# Tuning a minibinder against a Mycolicibacterium DUF222 protein

The target is a DUF222 domain-containing protein from Mycolicibacterium, possibly just one domain of it. The site is mostly helical, with nonpolar side chains bordered by charged ones and a loop at one end.

Target sequence: MDAVMRRADGPSEAATSNEQTEMDVLEVLIKACDDAAIPSTAEERSAAYRKGYAAALRYARICVLDQMASAAMDFADGRHRARTLAALRTIAQRLSEELRTDLEDDVAAGYRDGIRVALDLTEEQERAVQRELSCATLTG

Starting design: NKEKESYIEKVREIFEEAMEEGDFDEEIRELLVEVFEEFAERLEKAENKNSRFYLFFEFMDVLFDDFEEDLDEGEQEALYRLLVKIQKAIRQ

Modelled complex:
């Protein structure tokens, strides 16, 4: 009963801040990729498939971390949403390039599935940032 | 096959440039060179593009399982950038 009374409408504190940085968005993406790398309890797959899947999510993590390292110069610019969108698009481009193989073994199947999962997560973040950028443009 | 040797030379150039930039401690660099030389030797023997990718997966696994926790933040950043560059060269 008391938990319902505290903050029934959820964490509106984030809405009052409104200033998510590129680092915050990329950290969310890393955590999402890490969670996705945990084996599904409902899925029965070979060890080879799981190796490919894990390799894909590791590569995705590396792509995100590379963009986070590049953000060190961004503070002076002040264009947070545009840089975040560019970083996400770079990550998505790198991941989509990995889908072009015609491999048919279990390692490749796992790799393609893991890349697709990471790409979907990246595109979800991209859409959220794009929506915020469009709103900021209209109001400002 | 000249195309195969061309991409291997590019991969080796990328690795050597990263080692010369001085971002890695000398002891770590020596271990990275050992791991890379084994990877490069196997890459030279790879029969097709798919084997190249699978060899790169093993290379990533060794680096992360054996090294990442021993690297400081600057070294980790250098490692991530190196791996993205090598992946791009192997994709070619």
């Amino acid at each position: 009963m008391d938990a319902v009374m505290r903050r029934a409408d959820g964490p509106s504190e984030a809405a009052t801040s409104n200033e998510q940085t590129e680092m915050d968005v990329l950290e969310v993406l890393i955590k999402a990729c890490d969670d996705a790398a945990i084996p599904s309890t409902a899925e029965e797959r070979s060890a080879a498939y799981r190796k490919g899947y894990a390799a894909a999510l590791r590569y995705a993590r590396i792509c995100v971390l590379d963009q986070m390292a590049s953000a060190a110069m961004d503070f002076a610019d002040g264009r947070h949403r545009a840089r975040t969108l560019a970083a996400l698009r770079t990550i998505a481009q790198r991941l989509s390039e990995e889908l072009r193989t015609d491999l048919e073994d279990d390692v490749a199947a796992g790799y393609r599935d893991g890349i697709r999962v990471a790409l979907d997560l990246t595109e979800e973040q991209e859409r959220a940032v794009q929506r915020e950028l469009s709103c900021a443009t209209l109001t400002g | 096959n000249k195309e195969k040797e061309s991409y291997i030379e590019k991969v080796r150039e990328i690795f050597e440039e990263a080692m010369e930039e001085g971002d890695f401690d000398e002891e770590i660099r020596e271990l990275l060179v050992e791991v890379f030389e084994e990877f490069a030797e196997r890459l030279e023997k790879a029969e097709n593009k798919n084997s190249r990718f699978y060899l790169f997966f093993e290379f990533m696994d060794v680096l992360f399982d054996d090294f990442e926790e021993d690297l400081d933040e600057g070294e980790q950043e250098a490692l991530y950038r190196l791996l993205v560059k090598i992946q791009k060269a192997i994709r070619q």

The 92-residue binder uses helices 3 and 4 to cover target A55, Y59, I62, L65, V107 and Y111, with salt bridges to target R58, R61, D66 and E98. All structures and binding outcomes here are computed, not measured. Each variant is built on the current lead and compared with it, and its mutations are kept only if it takes over.

## 1. E77->H

Binder E77, on helix 4, rests against target A69. With histidine there, predicted binding is stronger, making this the current lead. H77 still touches A69 and also hydrogen-bonds to target D66 and S70. It probably helps to replace a negative charge near D66 with a hydrogen-bond donor.

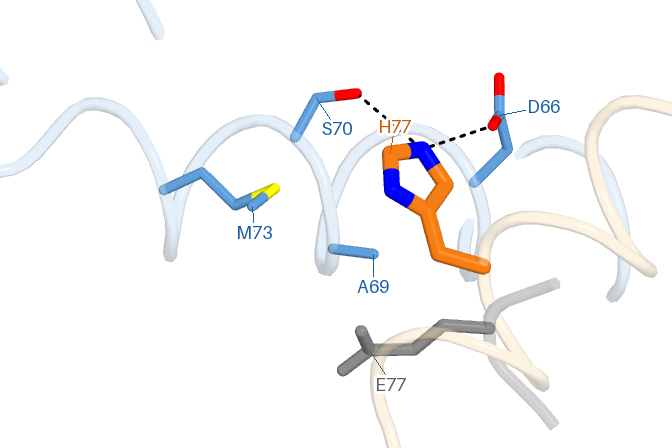
E77->H beside target D66, A69, S70 and M73, with the old side chain gray, the new one orange and target residues blue. Dashes in these pictures mark polar contacts in a single prediction; only those that persist from model to model count as bonds in the text.

## 2. Y80->E

Binder Y80, also on helix 4, lies across target I62, L65 and D66. The variant is far less likely to bind, by the model, which finds no reliable placement for it. Glutamate would cover the nonpolar I62 and L65 poorly and might repel D66.

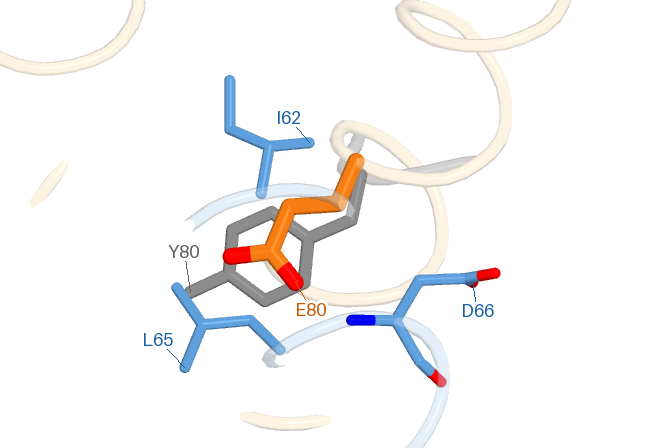
Y80->E, laid onto the earlier design's pose, with target I62, L65 and D66.

## 3. R91->I

Near the end of helix 4, binder R91 forms salt bridges with target E97 and E98, though it also sits near the positive target R100. Computed binding goes down. I91 touches only E98, suggesting that the salt bridges are worth more than relief from that repulsion.

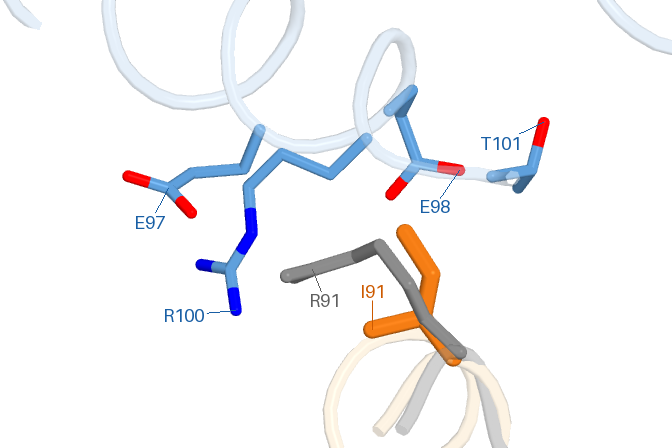
R91->I with target E97, E98, R100 and T101.

## 4. F53->Y/D61->Q/V84->A

On binder helix 3, F53 grazes target T101 and D61 pairs with target R58. On helix 4, V84 touches target R94. Predicted binding is much weaker, and no dependable complex emerges. Losing a salt bridge and shrinking a nonpolar side chain could both hurt, but the effects cannot be separated.

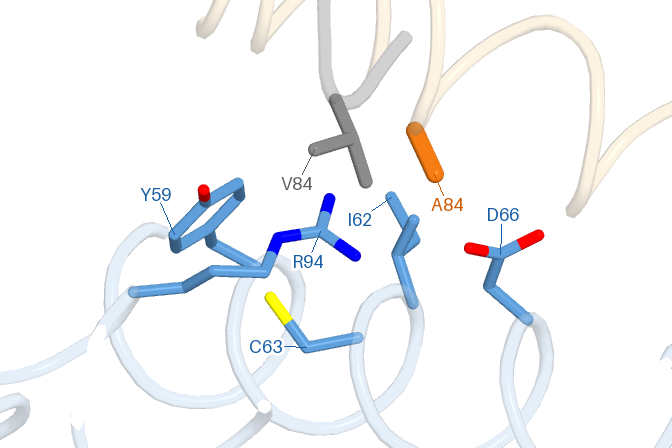
V84->A with target Y59, I62, C63, D66 and R94.

## 5. Y54->N/L83->I/Q87->A

Binder Y54 touches target K51 and V107, and binder L83 meets target I62. Binder Q87 lies against target Y59 and hydrogen-bonds to target E98 and Y111. Computed binding goes up, and all three mutations enter the current lead.

N54 only brushes K51, A87 keeps just Y59, and I83 reaches Y59 as well as I62. Binder M60 also meets Y59. A closer nonpolar fit around that ring may outweigh the lost hydrogen bonds, though no single mutation can take the credit.

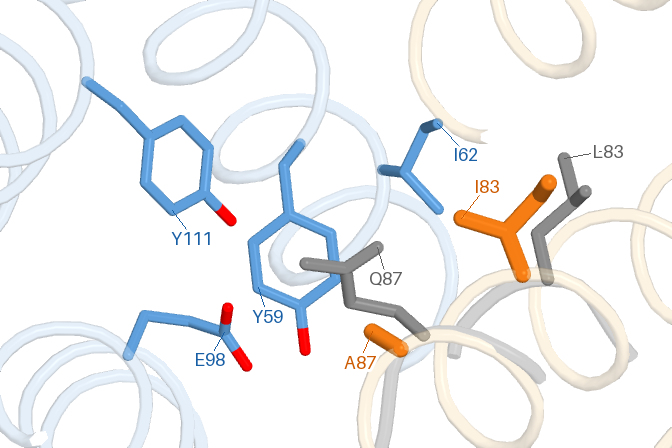
Q87->A and L83->I with target Y59, I62, E98 and Y111.

## 6. F64->Y/Y80->L/I83->R

All three binder residues touch target I62. F64 also meets target R58, Y80 target L65 and D66, and I83 target Y59. By the model, this variant is much less likely to bind, and its placement is uncertain. Removing the ring at 80 while pushing a charge into a nonpolar patch at 83 plausibly disrupts the interface's center.

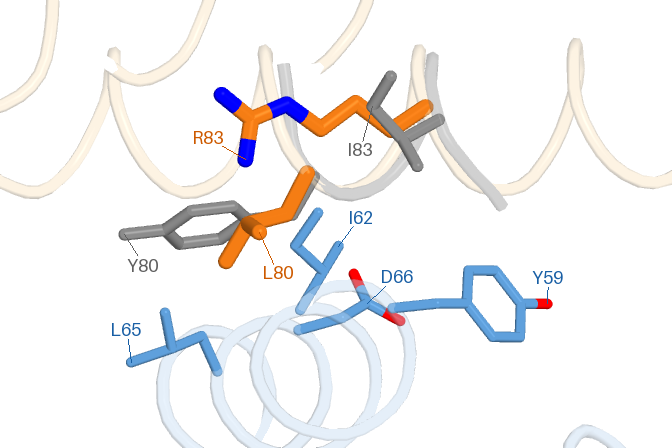
Y80->L and I83->R, laid onto the earlier design's pose, with target Y59, I62, L65 and D66.

## 7. Y80->R

Here the binder tyrosine covering target I62, L65 and D66 changes alone. Computed binding drops sharply. R80 still reaches I62 and L65 but brings positive charge near target R61, and binder H77 loses its packing against D66. With either charge faring badly, the position seems to favor a neutral ring.

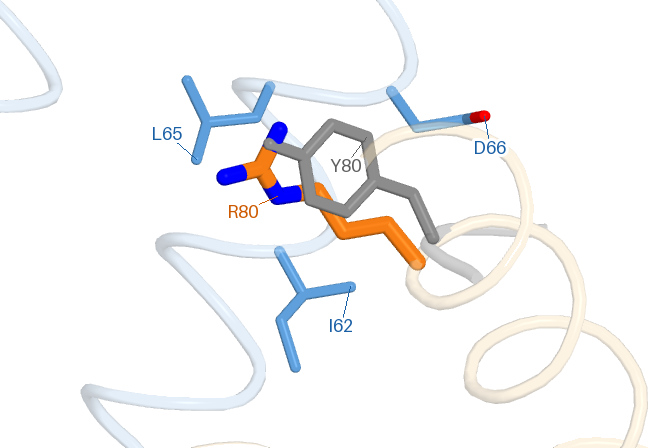
Y80->R with target I62, L65 and D66.

## 8. F57->W

Binder F57, on helix 3, sits against target A55, V107 and Y111. Predicted binding is weaker with tryptophan. W57 touches the same residues, while binder K49 loses target L103. The contacts don't clearly explain the decline, though the larger ring may be an awkward fit.

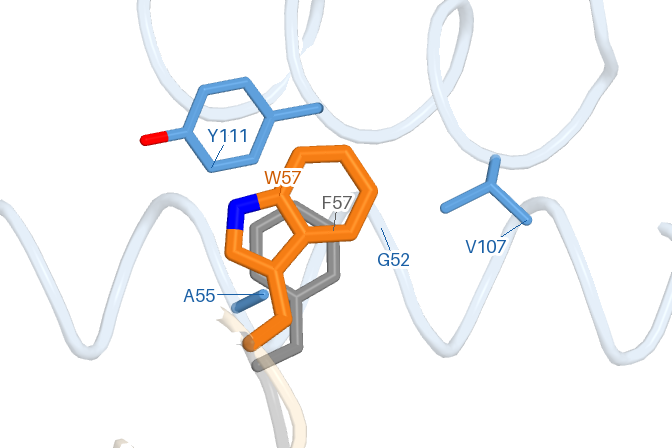
F57->W with target G52, A55, V107 and Y111.

## 9. N50->I/I83->L/R91->H

Binder N50 hydrogen-bonds to D105 in the target's loop, binder I83 touches target Y59 and I62, and binder R91 pairs with target E97 and E98. Computed binding falls a long way.

I50 leans on target L103 and D105 without the hydrogen bond, L83 misses Y59, and H91 makes only a hydrogen bond to E97's backbone. The lost salt bridges are a likely contributor, as in variant 3.

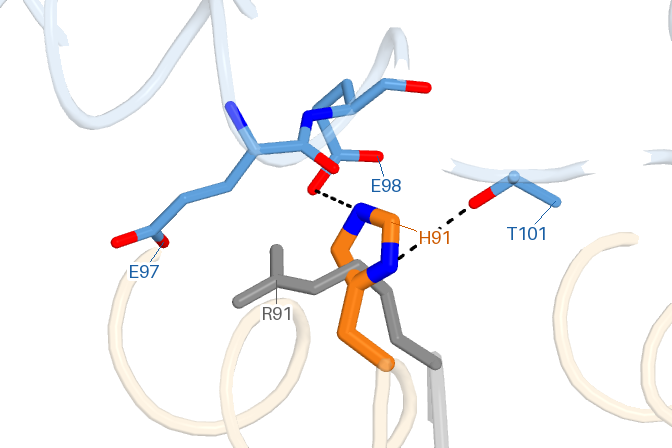
R91->H with target E97, E98 and T101.

## 10. N54->Q/F57->Y/A87->G

Binder N54 skims target K51, F57 meets target A55, V107 and Y111, and A87 touches target Y59. The model rates this variant far less likely to bind. Q54 remains peripheral, Y57 loses V107, and both G87 and binder I83 are out of steady contact with Y59. Glycine may also loosen helix 4, and the added hydroxyl at 57 may suit its nonpolar surroundings poorly.

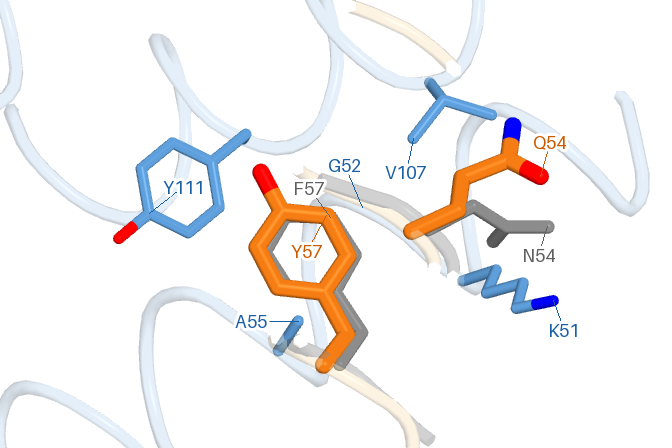
F57->Y and N54->Q with target K51, G52, A55, V107 and Y111.

## 11. F64->Y/E68->K/A87->G

Binder F64 lies against target R58 and I62, E68 lightly touches target R61 and L65, and A87 meets target Y59. Predicted binding is weaker. Y64 adds contact with L65 and a hydrogen bond to R61, but K68 puts a like charge beside that arginine. G87 and binder I83 also lose Y59. These costs may outweigh the new contacts.

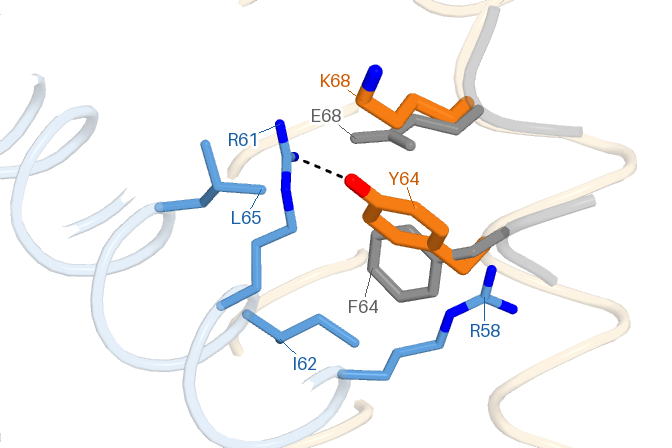
F64->Y and E68->K with target R58, R61, I62 and L65.

## 12. F57->Y/A87->F/R91->K

In the current lead, F57 contacts target A55, V107 and Y111, A87 contacts target Y59, and R91 bridges target E97 and E98. Computed binding goes down steeply. Y57 again misses V107, and K91 pairs only with E98. F87 reaches Y59, E98 and Y111, but binder I83 loses Y59, so the added bulk may crowd its neighbors.

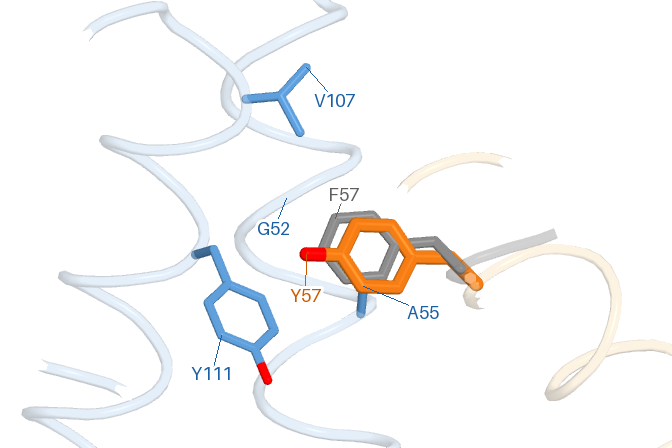
F57->Y with target G52, A55, V107 and Y111.

## 13. F57->V/F64->Y/E68->F

Along binder helix 3, F57 touches target A55, V107 and Y111, F64 meets target R58 and I62, and E68 brushes target R61 and L65. The variant is less likely to bind, by the model.

V57 reaches only A55, while binder F53 takes up V107, A108 and Y111 on the target. Y64 hydrogen-bonds to R61, and F68 finds no stable partner. Valine may be too short, with F53 compensating only partly.

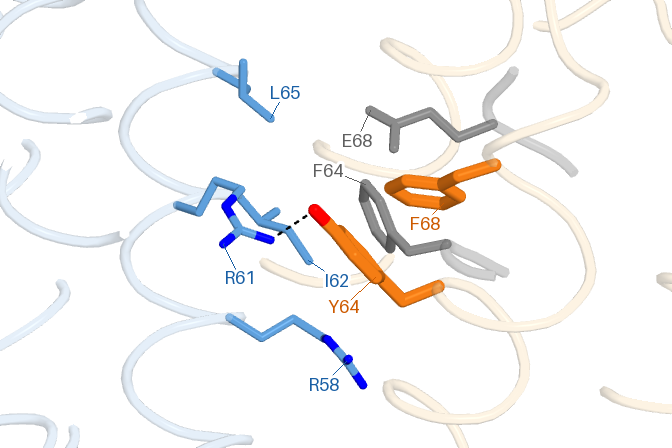
F64->Y and E68->F with target R58, R61, I62 and L65.

## 14. N50->R/E68->R/V84->F

Binder N50 hydrogen-bonds to target D105, E68 grazes target R61 and L65, and V84 touches target R94. Predicted binding is far weaker.

R50 gains a salt bridge to D105, but R68 sits near the like-charged R61. F84 spreads over target Y59, I62, C63, D66 and R94, while binder H77 loses packing against target D66 and A69, and binder A87 loses Y59. The ring may be propping helix 4 away from the surface.

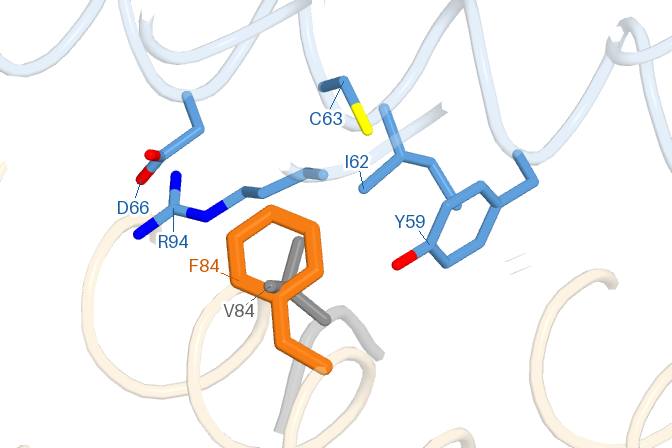
V84->F with target Y59, I62, C63, D66 and R94.

## 15. N50->K/F57->W/D61->Q

Binder N50 hydrogen-bonds to target D105, F57 rests against target A55, V107 and Y111, and D61 forms a salt bridge with target R58. Computed binding declines. K50 touches D105 without the hydrogen bond, W57 keeps the same partners, and Q61 hardly reaches R58. Tryptophan alone is already unfavorable, so the cost of the lost polar interactions is unclear.

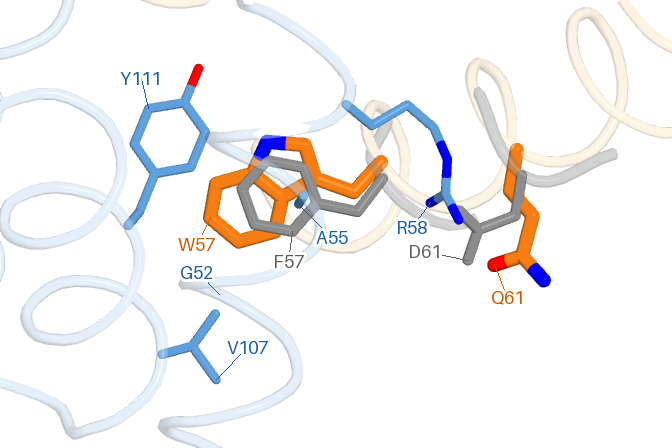
F57->W and D61->Q with target G52, A55, R58, V107 and Y111.

## 16. K2->L/F57->L/V84->I

Binder K2, on helix 1, has no lasting target contact. F57 touches target A55, V107 and Y111, and V84 touches target R94. By the model, this variant is more likely to bind, and it becomes the current lead.

L2 stays off the interface. L57 keeps A55 and Y111, which binder F53 now also touches. I84 adds target I62, C63 and D66, plausibly filling space without phenylalanine's crowding, although its contribution is not isolated.

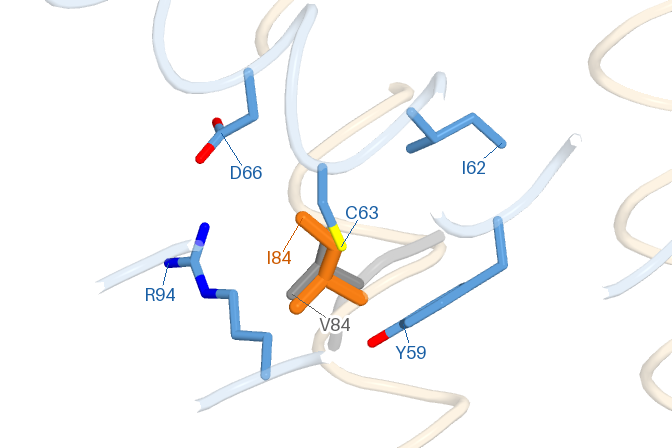
V84->I with target Y59, I62, C63, D66 and R94.

## 17. F53->I/M60->Y/I83->V

Binder F53 meets target L103 and Y111, M60 spans target A55, R58, Y59 and I62, and I83 touches I62. Predicted binding weakens greatly. I53 trades Y111 for target T101, and V83 trades I62 for Y59. Y60 keeps methionine's partners and adds hydrogen bonding to the target backbone at A55 and Y59. That may not repay the lost packing, or the rigid ring may fit less well.

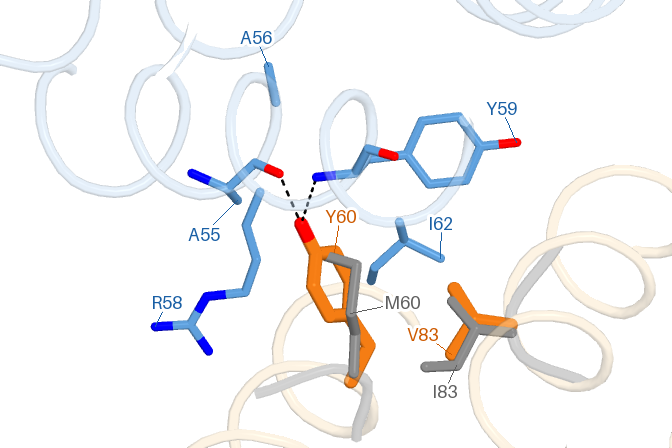
M60->Y and I83->V with target A55, A56, R58, Y59 and I62.

## What this target wants from a binder

The best design is variant 16, carrying K2->L/Y54->N/F57->L/E77->H/L83->I/V84->I/Q87->A. Its predicted binding is much stronger than the starting design's, and its interface is modelled with confidence.

Final design: NLEKESYIEKVREIFEEAMEEGDFDEEIRELLVEVFEEFAERLEKAENKNSRFNLFLEFMDVLFDDFEEDLDEGEQHALYRLIIKIAKAIRQ

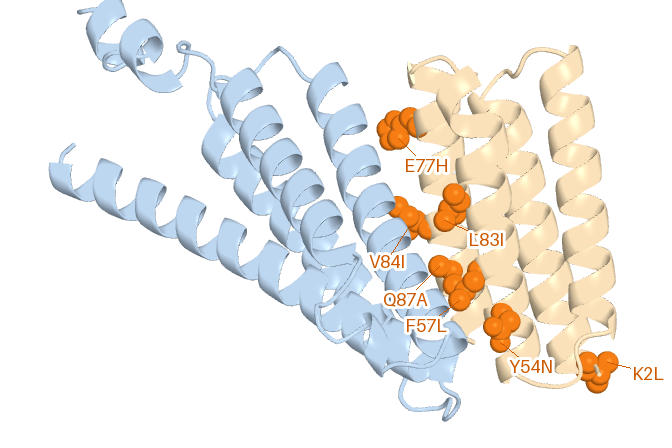
The whole final complex, with the target pale blue, the binder pale orange and side chains that differ from the start as orange spheres.

The predictions favor a close nonpolar fit around target Y59 and I62, supplied by binder M60, F64, Y80, I83, I84 and a small A87. Binder F53 and a medium-sized L57 extend that surface over target Y111. At the edges, they favor a hydrogen-bonding histidine at binder 77 for target D66 and an arginine at 91 for target E97 and E98. The best design also keeps acidic D61 and D65 against target R58, and N50 against target D105.

Single mutations give the firmest support for H77, Y80 and R91, and argue against a charge at binder 80 or tryptophan at 57. More tentatively, the combined variants argue against positive charge at binder 68 near target R61, glycine at 87, and bulky rings at 84 or 87, where extra contacts come with losses at neighboring positions.